Scientist: The target is a transcriptional regulator from the Patescibacteria group.

Target sequence: MDKALKQKLGHRFKIIEGQVRGLEEMLRKDIYCIDIITQISAVKHALAGIEDALMQNHLSTCVVHQMKKGKENTAIGEILKVYKLKRR

Starting antibody, heavy and light variable domains: VH: QVQLQQSGAEVKKPGESLKISCKGSGYNFINYYIGWVRQMPGKGLEWMGIIYPRYSLTRYSPSFQGQVTISADKSISTAYMQWSSLKASDTAMYYCARLLVDYGGTPSYYPDGGFGIWGQGTMVTVSS VL: DIQMTQSPSTLSASVGDRVTITCRASQSIYGFLAWYQQKPGKAPKLLIYQASNLQSGVPSRFSGSESGTEFTLTISSLQPDDFATYYCQQSVSDTITFGQGTKLEIK

Here is the predicted structure of the unmutated complex.
């Protein structure tokens, strides 16, 4: 994985850590449950953004290499595994 | 126009109480963190604490925990800092500052946008 | 808590010089770093956030960079308006921490 991308994703993970701690703070303050639930959804979307970046990197690097080296079945199988996981 | 307008300079005696204000205008007040920063004469910047007004979520620097109270009144878009008993060592310039990022309802323990909007400062002088 | 150590404490330079101010964090801060400029009698002004992003309205001669726990503020060609004190600030721990400041004096 490219060093610049790894640093960018590390920063984004840290943002999400802060958001989870923020949710815990809302809970300690007895904030209305619907507000907490709504903000949990926002954090889930932030995590999905990281998944998208990781998949884009995987497709543009590892999958391209696998297709050129005769590892097409491995590439397809791994992508289908992720697709089935997200569909569940 | 996005602004933070602070209350005027204060001259106080040790032991007196004080509440200073920071009024935000030109933006959605409850969506942005407001931090408080002390600068003693000739010294650097010291973070005192921060508030997320939407839920009144406060966090204090350990050096100021129990020394000041940070609050906000959402109905008038105003953040406050107050002392119950001032000391001569409280003589300093006090700034309020808003983070750049619109937090929209999702608070974060690790704000990453920096303090982009600053009030003009409130000079507090505490002397016998 | 995360300590931020700035160097140098005071820097003298001439108009047109390339100037670098350094801030070192006591541990990883994941790019949660801001740079501020403060002139005497004025509130601080945000220059750079997230280690390298230039704030709107800040001249392009200012830039920020990151290498491990070392962060730099660079002024590519010093102007008379750049006489000020500069602070770094981290926001990735329970305590937000400023560096002690670097006073930039124009020769």
């Amino acid at each position: 994985m490219d060093k610049a991308l790894k640093q960018k994703l590390g920063h984004r993970f840290k943002i999400i850590e802060g958001q989870v701690r923020g949710l815990e703070e809302m809970l300690r303050k007895d904030i209305y449950c619907i507000d907490i639930i709504t903000q949990i959804s926002a954090v889930k979307h932030a995590l999905a953004g990281i998944e998208d970046a990781l998949m884009q990197n995987h497709l543009s690097t590892c999958v391209v290499h696998q297709m050129k080296k005769g590892k097409e079945n491995t590439a397809i199988g791994e992508i289908l595994k992720v697709y089935k996981l997200k569909r569940r | 126009q996005v602004q933070l307008q602070q209350s005027g300079a204060e001259v106080k005696k040790p032991g007196e109480s004080l509440k200073i204000s920071c009024k935000g205008s030109g933006y959605n007040f409850i969506n942005y963190y407001i931090g408080w920063v002390r600068q003693m004469p000739g010294k650097g910047l010291e973070w005192m604490g921060i508030i997320y007004p939407r839920y009144s979520l406060t966090r204090y620097s350990p050096s100021f925990q129990g020394q000041v109270t940070i609050s906000a009144d959402k109905s008038i878009s105003t953040a406050y800092m107050q002392w119950s008993s001032l000391k001569a060592s409280d003589t300093a310039m006090y700034y309020c500052a808003r983070l750049l990022v619109d937090y929209g309802g999702t608070p974060s323990y690790y704000p990453d946008g920096g303090f982009g909007i600053w009030g003009q400062g409130t000079m507090v002088t505490v002397s016998s | 808590d995360i300590q931020m150590t700035q160097s140098p404490s005071t820097l003298s330079a001439s108009v047109g010089d390339r100037v670098t101010i350094t801030c070192r964090a006591s541990q990883s801060i994941y790019g949660f770093l801001a740079w501020y400029q403060q002139k005497p009698g004025k509130a601080p002004k945000l220059l750079i956030y997230q280690a390298s992003n230039l704030q709107s309205g800040v001249p392009s001669r200012f830039s920020g960079s990151e290498s491990g726990t070392e962060f730099t503020l660079t002024i590519s060609s010093l102007q008379p308006d750049d006489f000020a004190t500069y602070y770094c600030q981290q926001s990735v721990s329970d305590t937000i921490t400023f560096g002690q400041g670097t006073k930039l004096e124009i020769k």

Residues are counted straight along each chain. The structures are computed, and so is every change in binding, which reflects how a structure prediction model rates each variant's interface rather than any measurement.

The first variant has glutamate in place of heavy Tyr55 and threonine in place of light Val92. Tyr55, in CDR-H2, packs against the target's Met26, Ile31 and Asp35; Val92, in CDR-L3, packs against its Lys14. What happens?

Colleague: The pair is predicted to be strongly deleterious, so the starting antibody remains the working design. The model finds no reliable placement for either new side chain. Glutamate probably suits this spot poorly, being charged beside two greasy residues and an aspartate. The threonine's share can't be separated.

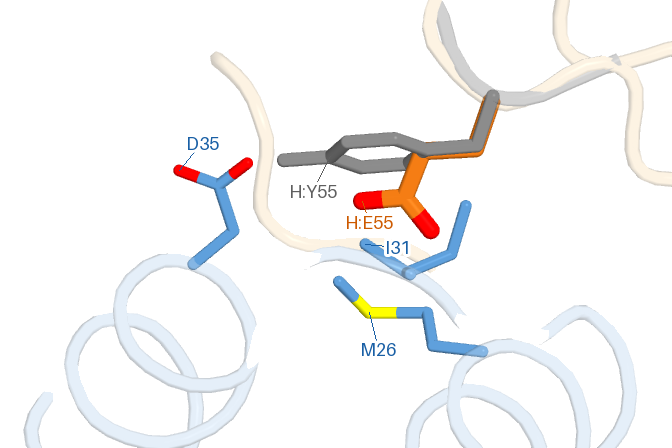
Heavy Tyr55 (gray) and its glutamate replacement (orange), laid onto the earlier design's pose, with the target's Met26, Ile31 and Asp35 in blue. The close-ups each come from a single predicted structure, whose polar contacts are dashed; the text goes by what most predictions agree on, which may be fewer bonds.

Scientist: Now asparagine in place of heavy Tyr55, with serine in place of heavy Asp112. Asp112, in CDR-H3, hydrogen-bonds to the target's His11 and also packs on His11 and Ile15.

Colleague: Predicted binding is far weaker, and the working design stands. Neither new residue settles into a dependable position. Asparagine is small and polar, so it likely can't replace the tyrosine's broad contact with Met26 and Ile31, though the serine may share the blame.

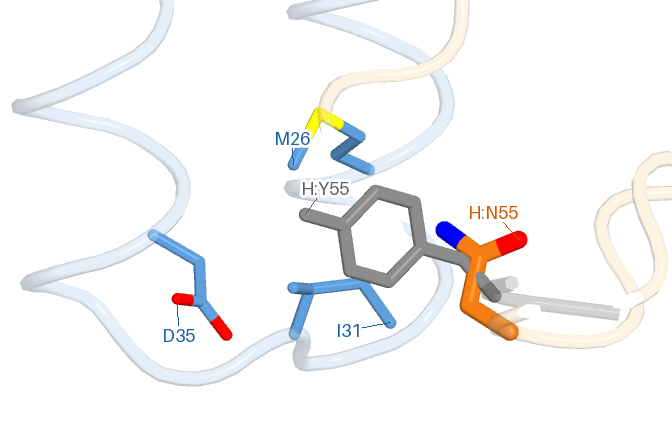
Asparagine in place of heavy Tyr55, laid onto the earlier design's pose, with the target's Met26, Ile31 and Asp35.

Scientist: Next, two neighbors in CDR-H3: proline in place of heavy Gly105 and methionine in place of heavy Thr106. The glycine only grazes the target's Met26 and Gln39. The threonine packs on Gln19 and hydrogen-bonds to Gln39 through both its backbone and its side chain.

Colleague: This variant is expected to be a stronger binder, and it becomes the working design. Pro105 now packs on Gln39, while Met106 reaches Gln19, Leu23, Gln39 and Val43. The threonine's hydrogen bonds are gone, and heavy Asp112 no longer packs on His11 but keeps its hydrogen bond there. Heavy Tyr109 gains contact with Glu25. A plausible reason is that methionine's long, greasy side chain suits Leu23 and Val43, but the two substitutions are not separated.

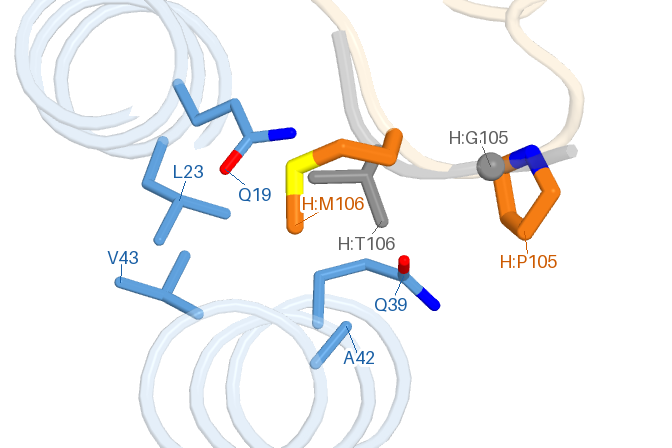
Proline in place of heavy Gly105 and methionine in place of heavy Thr106, with the target's Gln19, Leu23, Gln39, Ala42 and Val43.

Scientist: On that design, aspartate replaces heavy Ser108 and isoleucine replaces heavy Pro111, both in CDR-H3. Ser108 lies lightly against the target's Ile15, Gly18 and Gln19; Pro111 has no lasting contact with it.

Colleague: The calculation calls it neutral, so the working design is unchanged. Asp108 packs more firmly on Gly18 and Gln19, while Ile111 still doesn't meet the target. The added contact evidently brings no clear predicted gain in this pairing.

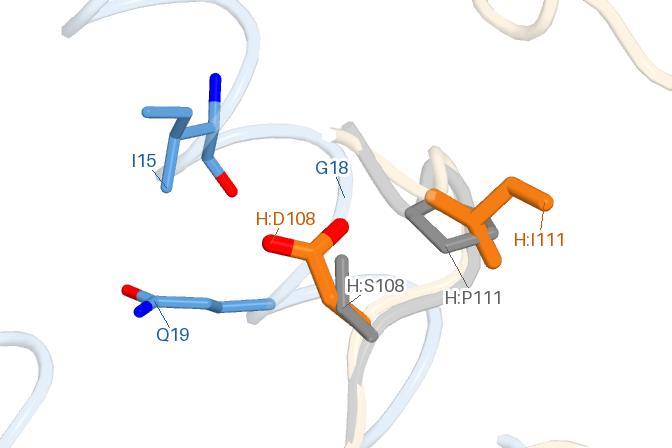
Aspartate in place of heavy Ser108 and isoleucine in place of heavy Pro111, with the target's Ile15, Gly18 and Gln19.

Scientist: What about arginine in place of heavy Leu57, plus valine in place of heavy Asp112? Leu57, in CDR-H2, packs on the target's Glu25, Met26 and Lys29. Asp112 holds its hydrogen bond to His11.

Colleague: It is strongly disfavored by the calculation and isn't carried forward. Both replacements lack a trustworthy pose. Valine's side chain can't form hydrogen bonds, so losing the link to His11 is a likely part of the cost; how much arginine adds is unclear.

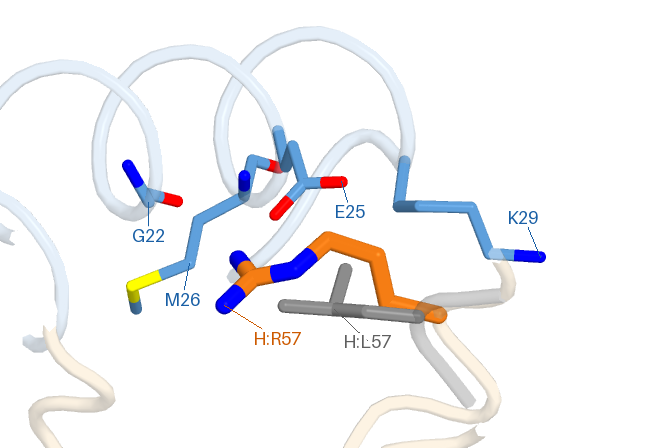
Arginine in place of heavy Leu57, laid onto the earlier design's pose, with the target's Gly22, Glu25, Met26 and Lys29.

Scientist: Three CDR-H3 substitutions come next: leucine in place of heavy Pro107, arginine in place of heavy Ser108 and arginine in place of heavy Tyr110. Pro107 packs on the target's Gly22 and Met26. Ser108 makes only light contact. Tyr110 packs on Glu17 and Gly18 and hydrogen-bonds to Glu17 and Arg21.

Colleague: This one is predicted to be very harmful, and the working design stays. None of the three new side chains is placed with confidence. Two added positive charges near the target's Arg21 may repel it, but the variant can't show which substitution matters most.

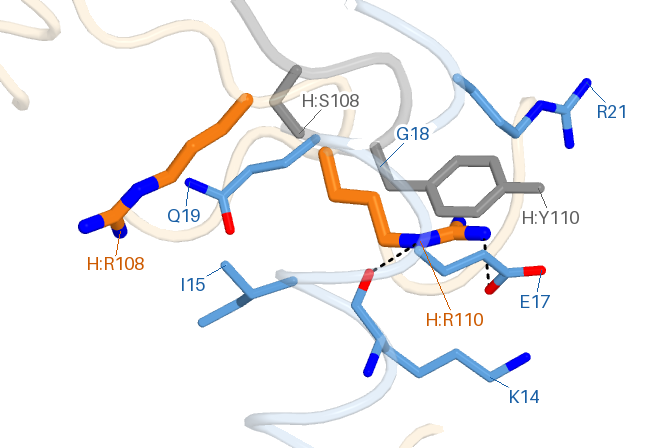
Arginines in place of heavy Ser108 and heavy Tyr110, with the target's Lys14, Ile15, Glu17, Gly18, Gln19 and Arg21.

Scientist: Turning to CDR-L1, serine replaces light Tyr30 and aspartate replaces light Phe32. Tyr30 packs on the target's Lys14 and hydrogen-bonds to His11 through its backbone; Phe32 packs on His11, Lys14 and Ile15.

Colleague: A much weaker binder is expected, so neither substitution is kept. Ser30 has no stable contact, Asp32 merely skims His11, and light Val92 loses Lys14. The likely reason is the loss of two large aromatic side chains from this surface.

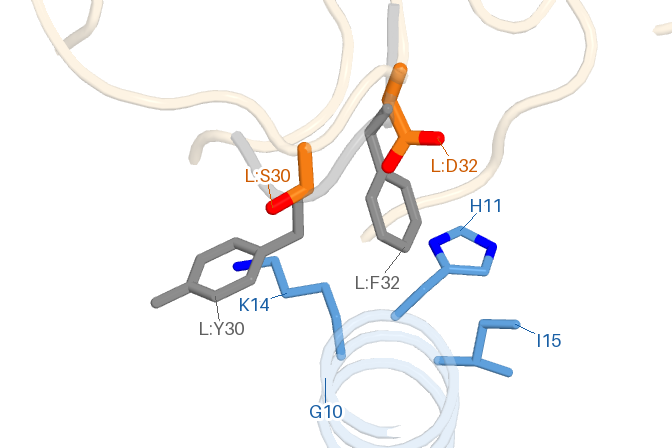
Serine in place of light Tyr30 and aspartate in place of light Phe32, with the target's Gly10, His11, Lys14 and Ile15.

Scientist: Aspartate in place of heavy Ser108 returns, now with serine in place of heavy Leu99 and methionine in place of heavy Val101. Those last two CDR-H3 residues have no steady contact with the target.

Colleague: Predicted binding barely moves, and the working design is kept. Asp108 again packs on Gly18 and Gln19, while Ser99 and Met101 remain clear of the target. The set looks harmless rather than helpful.

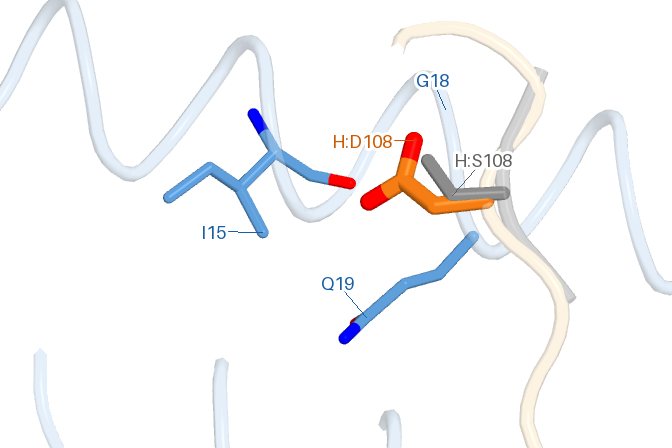
Aspartate in place of heavy Ser108, with the target's Ile15, Gly18 and Gln19.

Scientist: And serine in place of heavy Leu99, aspartate in place of heavy Ser108 and isoleucine in place of heavy Pro111, all together?

Colleague: That combination is predicted to be beneficial and becomes the working design. Asp108 makes the same contacts as before, and light Tyr30 also packs on Gly10. Since aspartate and isoleucine alone were neutral, adding Ser99 makes the difference here. Residue 99 doesn't touch the target, so the contacts don't explain why.

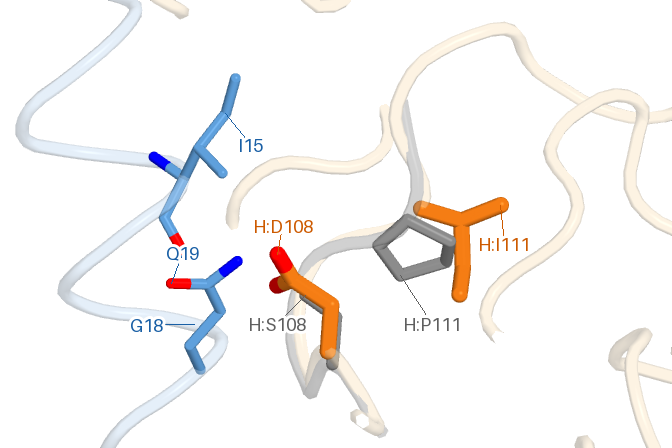
Aspartate in place of heavy Ser108 and isoleucine in place of heavy Pro111, with the target's Ile15, Gly18 and Gln19.

Scientist: From there, arginine replaces heavy Ser56, isoleucine replaces heavy Tyr109 and tyrosine replaces light Phe32. Ser56 brushes the target's Lys29. Tyr109 packs on Gly18, Arg21 and Glu25 and shares a backbone-to-backbone hydrogen bond with Gly18. Phe32 packs on His11, Lys14 and Ile15.

Colleague: The variant is predicted to be much weaker and is dropped. Ile109 keeps the backbone bond but stops packing on Gly18. Tyr32 gains a hydrogen bond to Ile15's backbone, yet light Tyr30 loses Gly10. Arg56 still only brushes Lys29, where like charges may repel. Most contacts survive, so they don't fully account for so large a drop.

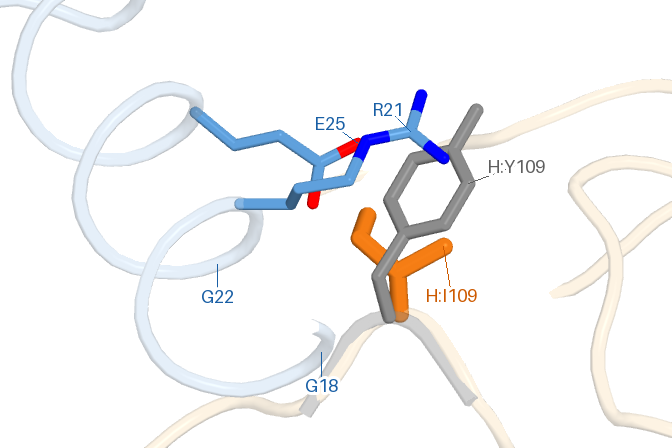
Isoleucine in place of heavy Tyr109, with the target's Gly18, Arg21, Gly22 and Glu25.

Scientist: Asparagine in place of heavy Asp108 and methionine in place of heavy Tyr110? Asp108 packs on the target's Gly18 and Gln19; Tyr110 packs on Lys14, Glu17 and Gly18 and hydrogen-bonds to Glu17 and Arg21.

Colleague: It is disfavored, though less severely than many, and the working design holds. Asn108 keeps its packing and adds a hydrogen bond to Ile15's backbone. Met110 keeps its packing too, but can't replace the tyrosine's hydrogen bonds, which is the likelier cost.

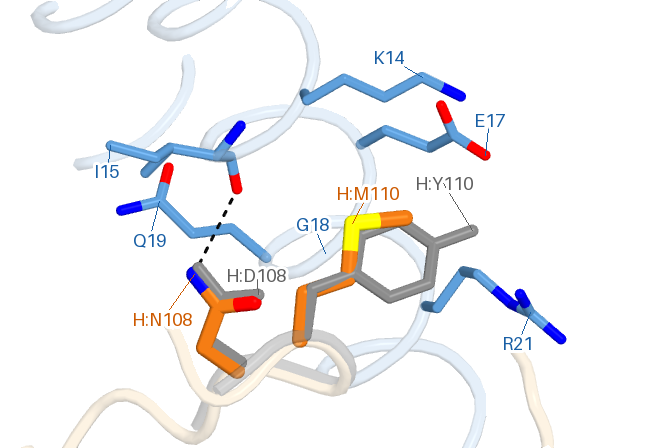
Asparagine in place of heavy Asp108 and methionine in place of heavy Tyr110, with the target's Lys14, Ile15, Glu17, Gly18, Gln19 and Arg21.

Scientist: Then asparagine in place of heavy Tyr109 and leucine in place of heavy Tyr110, two tyrosines with the contacts already described.

Colleague: Predicted binding is far weaker, leaving the working design as it was. The model can't place either replacement securely. Both aromatic rings are gone, and leucine, like methionine, can't restore the hydrogen bonds to Glu17 and Arg21.

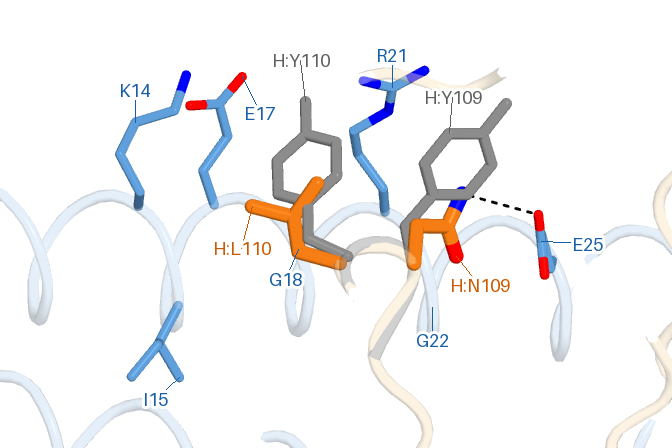
Asparagine in place of heavy Tyr109 and leucine in place of heavy Tyr110, with the target's Lys14, Ile15, Glu17, Gly18, Arg21, Gly22 and Glu25.

Scientist: Phenylalanine in place of heavy Asp108, glutamate in place of heavy Tyr110 and proline in place of light Val92, which packs on the target's Lys14?

Colleague: The calculation rates this as severely harmful, and nothing is carried forward. All three new residues lack a convincing position. Glutamate at 110 would put a negative charge near the target's Glu17, a likely problem, though the other two may contribute.

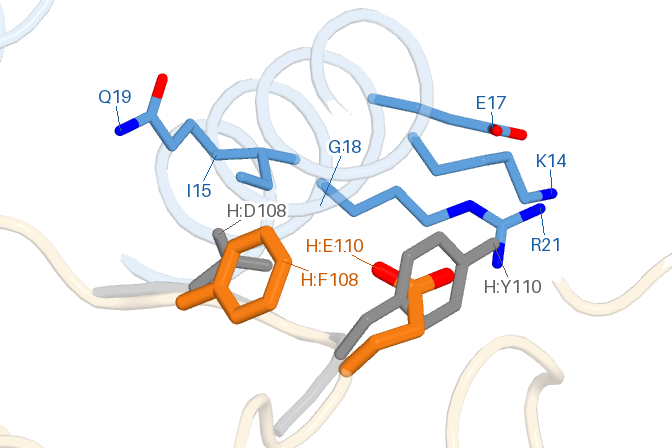
Phenylalanine in place of heavy Asp108 and glutamate in place of heavy Tyr110, with the target's Lys14, Ile15, Glu17, Gly18, Gln19 and Arg21.

Scientist: Next, histidine in place of heavy Tyr55, phenylalanine in place of heavy Pro105 and methionine in place of light Phe32. Tyr55 now packs on the target's Met26 and Ile31, Pro105 on Gln39, and Phe32 on His11, Lys14 and Ile15.

Colleague: A much weaker binder is predicted, so the working design remains. His55 keeps both contacts, but Phe105 only grazes Gln39 and Met26, and Met32 loses Ile15. Heavy Met106 also loses Leu23, and heavy Asp108 loses Gln19. Poorer packing is the probable reason, with no single culprit identified.

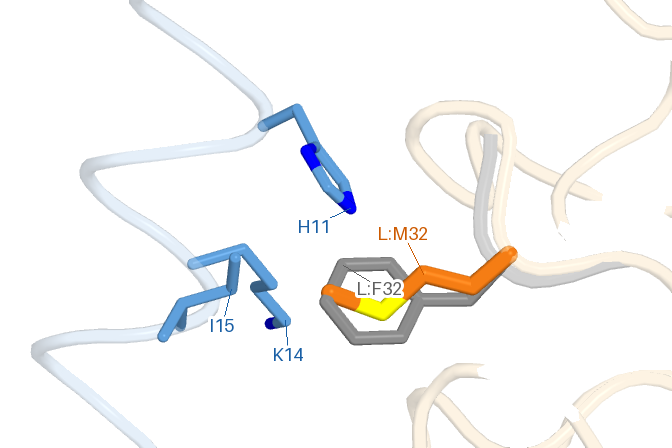
Methionine in place of light Phe32, with the target's His11, Lys14 and Ile15.

Scientist: Finally, methionine in place of heavy Ser56 and aspartate in place of light Gly31. Both original residues touch the target only lightly, Ser56 at Lys29 and Gly31 at His11.

Colleague: This is predicted to be deleterious, and the working design is retained. Met56 makes a backbone hydrogen bond to Lys29, Asp31 packs on and hydrogen-bonds to His11, and light Glu66 hydrogen-bonds to Gln7. Against that, heavy Met106 loses Leu23 and light Tyr30 loses its backbone bond to His11. Those losses may outweigh the gains, but the contacts don't settle it.

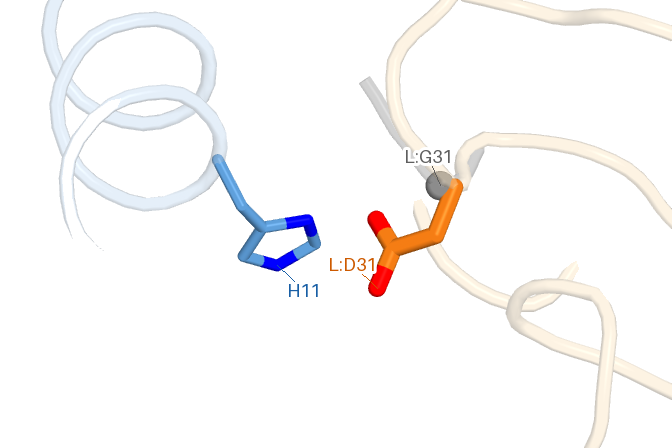
Aspartate in place of light Gly31, with the target's His11.

Scientist: Which design comes out best overall?

Colleague: The one with Pro105, Met106, Ser99, Asp108 and Ile111 in the heavy chain. It is predicted to bind far more strongly than the starting antibody.

Final antibody, heavy and light variable domains: VH: QVQLQQSGAEVKKPGESLKISCKGSGYNFINYYIGWVRQMPGKGLEWMGIIYPRYSLTRYSPSFQGQVTISADKSISTAYMQWSSLKASDTAMYYCARSLVDYGPMPDYYIDGGFGIWGQGTMVTVSS VL: DIQMTQSPSTLSASVGDRVTITCRASQSIYGFLAWYQQKPGKAPKLLIYQASNLQSGVPSRFSGSESGTEFTLTISSLQPDDFATYYCQQSVSDTITFGQGTKLEIK

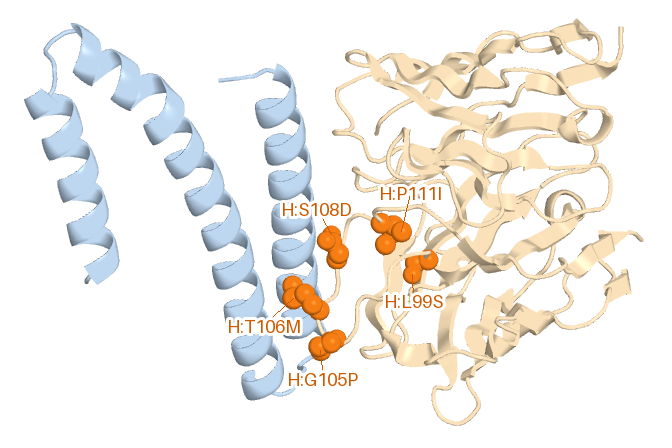
The whole final complex, with the target in pale blue, the antibody in pale orange and the side chains that differ from the start as orange spheres.

Scientist: So what does this target want from a binder?

Colleague: The predictions favor a broad, mostly aromatic and greasy surface with a few well-placed polar groups. Heavy Tyr55 covers Met26 and Ile31, and glutamate, asparagine and histidine there all appear in losing variants. Heavy Leu57 packs nearby, and its one replacement, arginine, fares badly in company. At heavy 106, a long greasy methionine beside Pro105 is favored for reaching Leu23 and Val43.

Heavy Tyr109 and Tyr110 are best kept. At 110, the ring and the hydrogen bonds to Glu17 and Arg21 seem to matter together, as arginine, methionine, leucine and glutamate all accompany losses. Heavy Asp112 should keep its hydrogen bond to His11. Aspartate is tolerated at heavy 108, and helps only in the set with Ser99 and Ile111.

On the light chain, keep Tyr30 and Phe32 over His11, Lys14 and Ile15, and Val92 against Lys14. Light Asp94 forms a salt bridge with Arg21 and is never varied, so its value is only inferred. Avoid extra positive charge near Arg21 and Lys29, or negative charge near Glu17. Most losing substitutions came in groups, so these are leanings, not proof about single residues. New contacts alone don't guarantee a better prediction, and residues away from the target can still matter.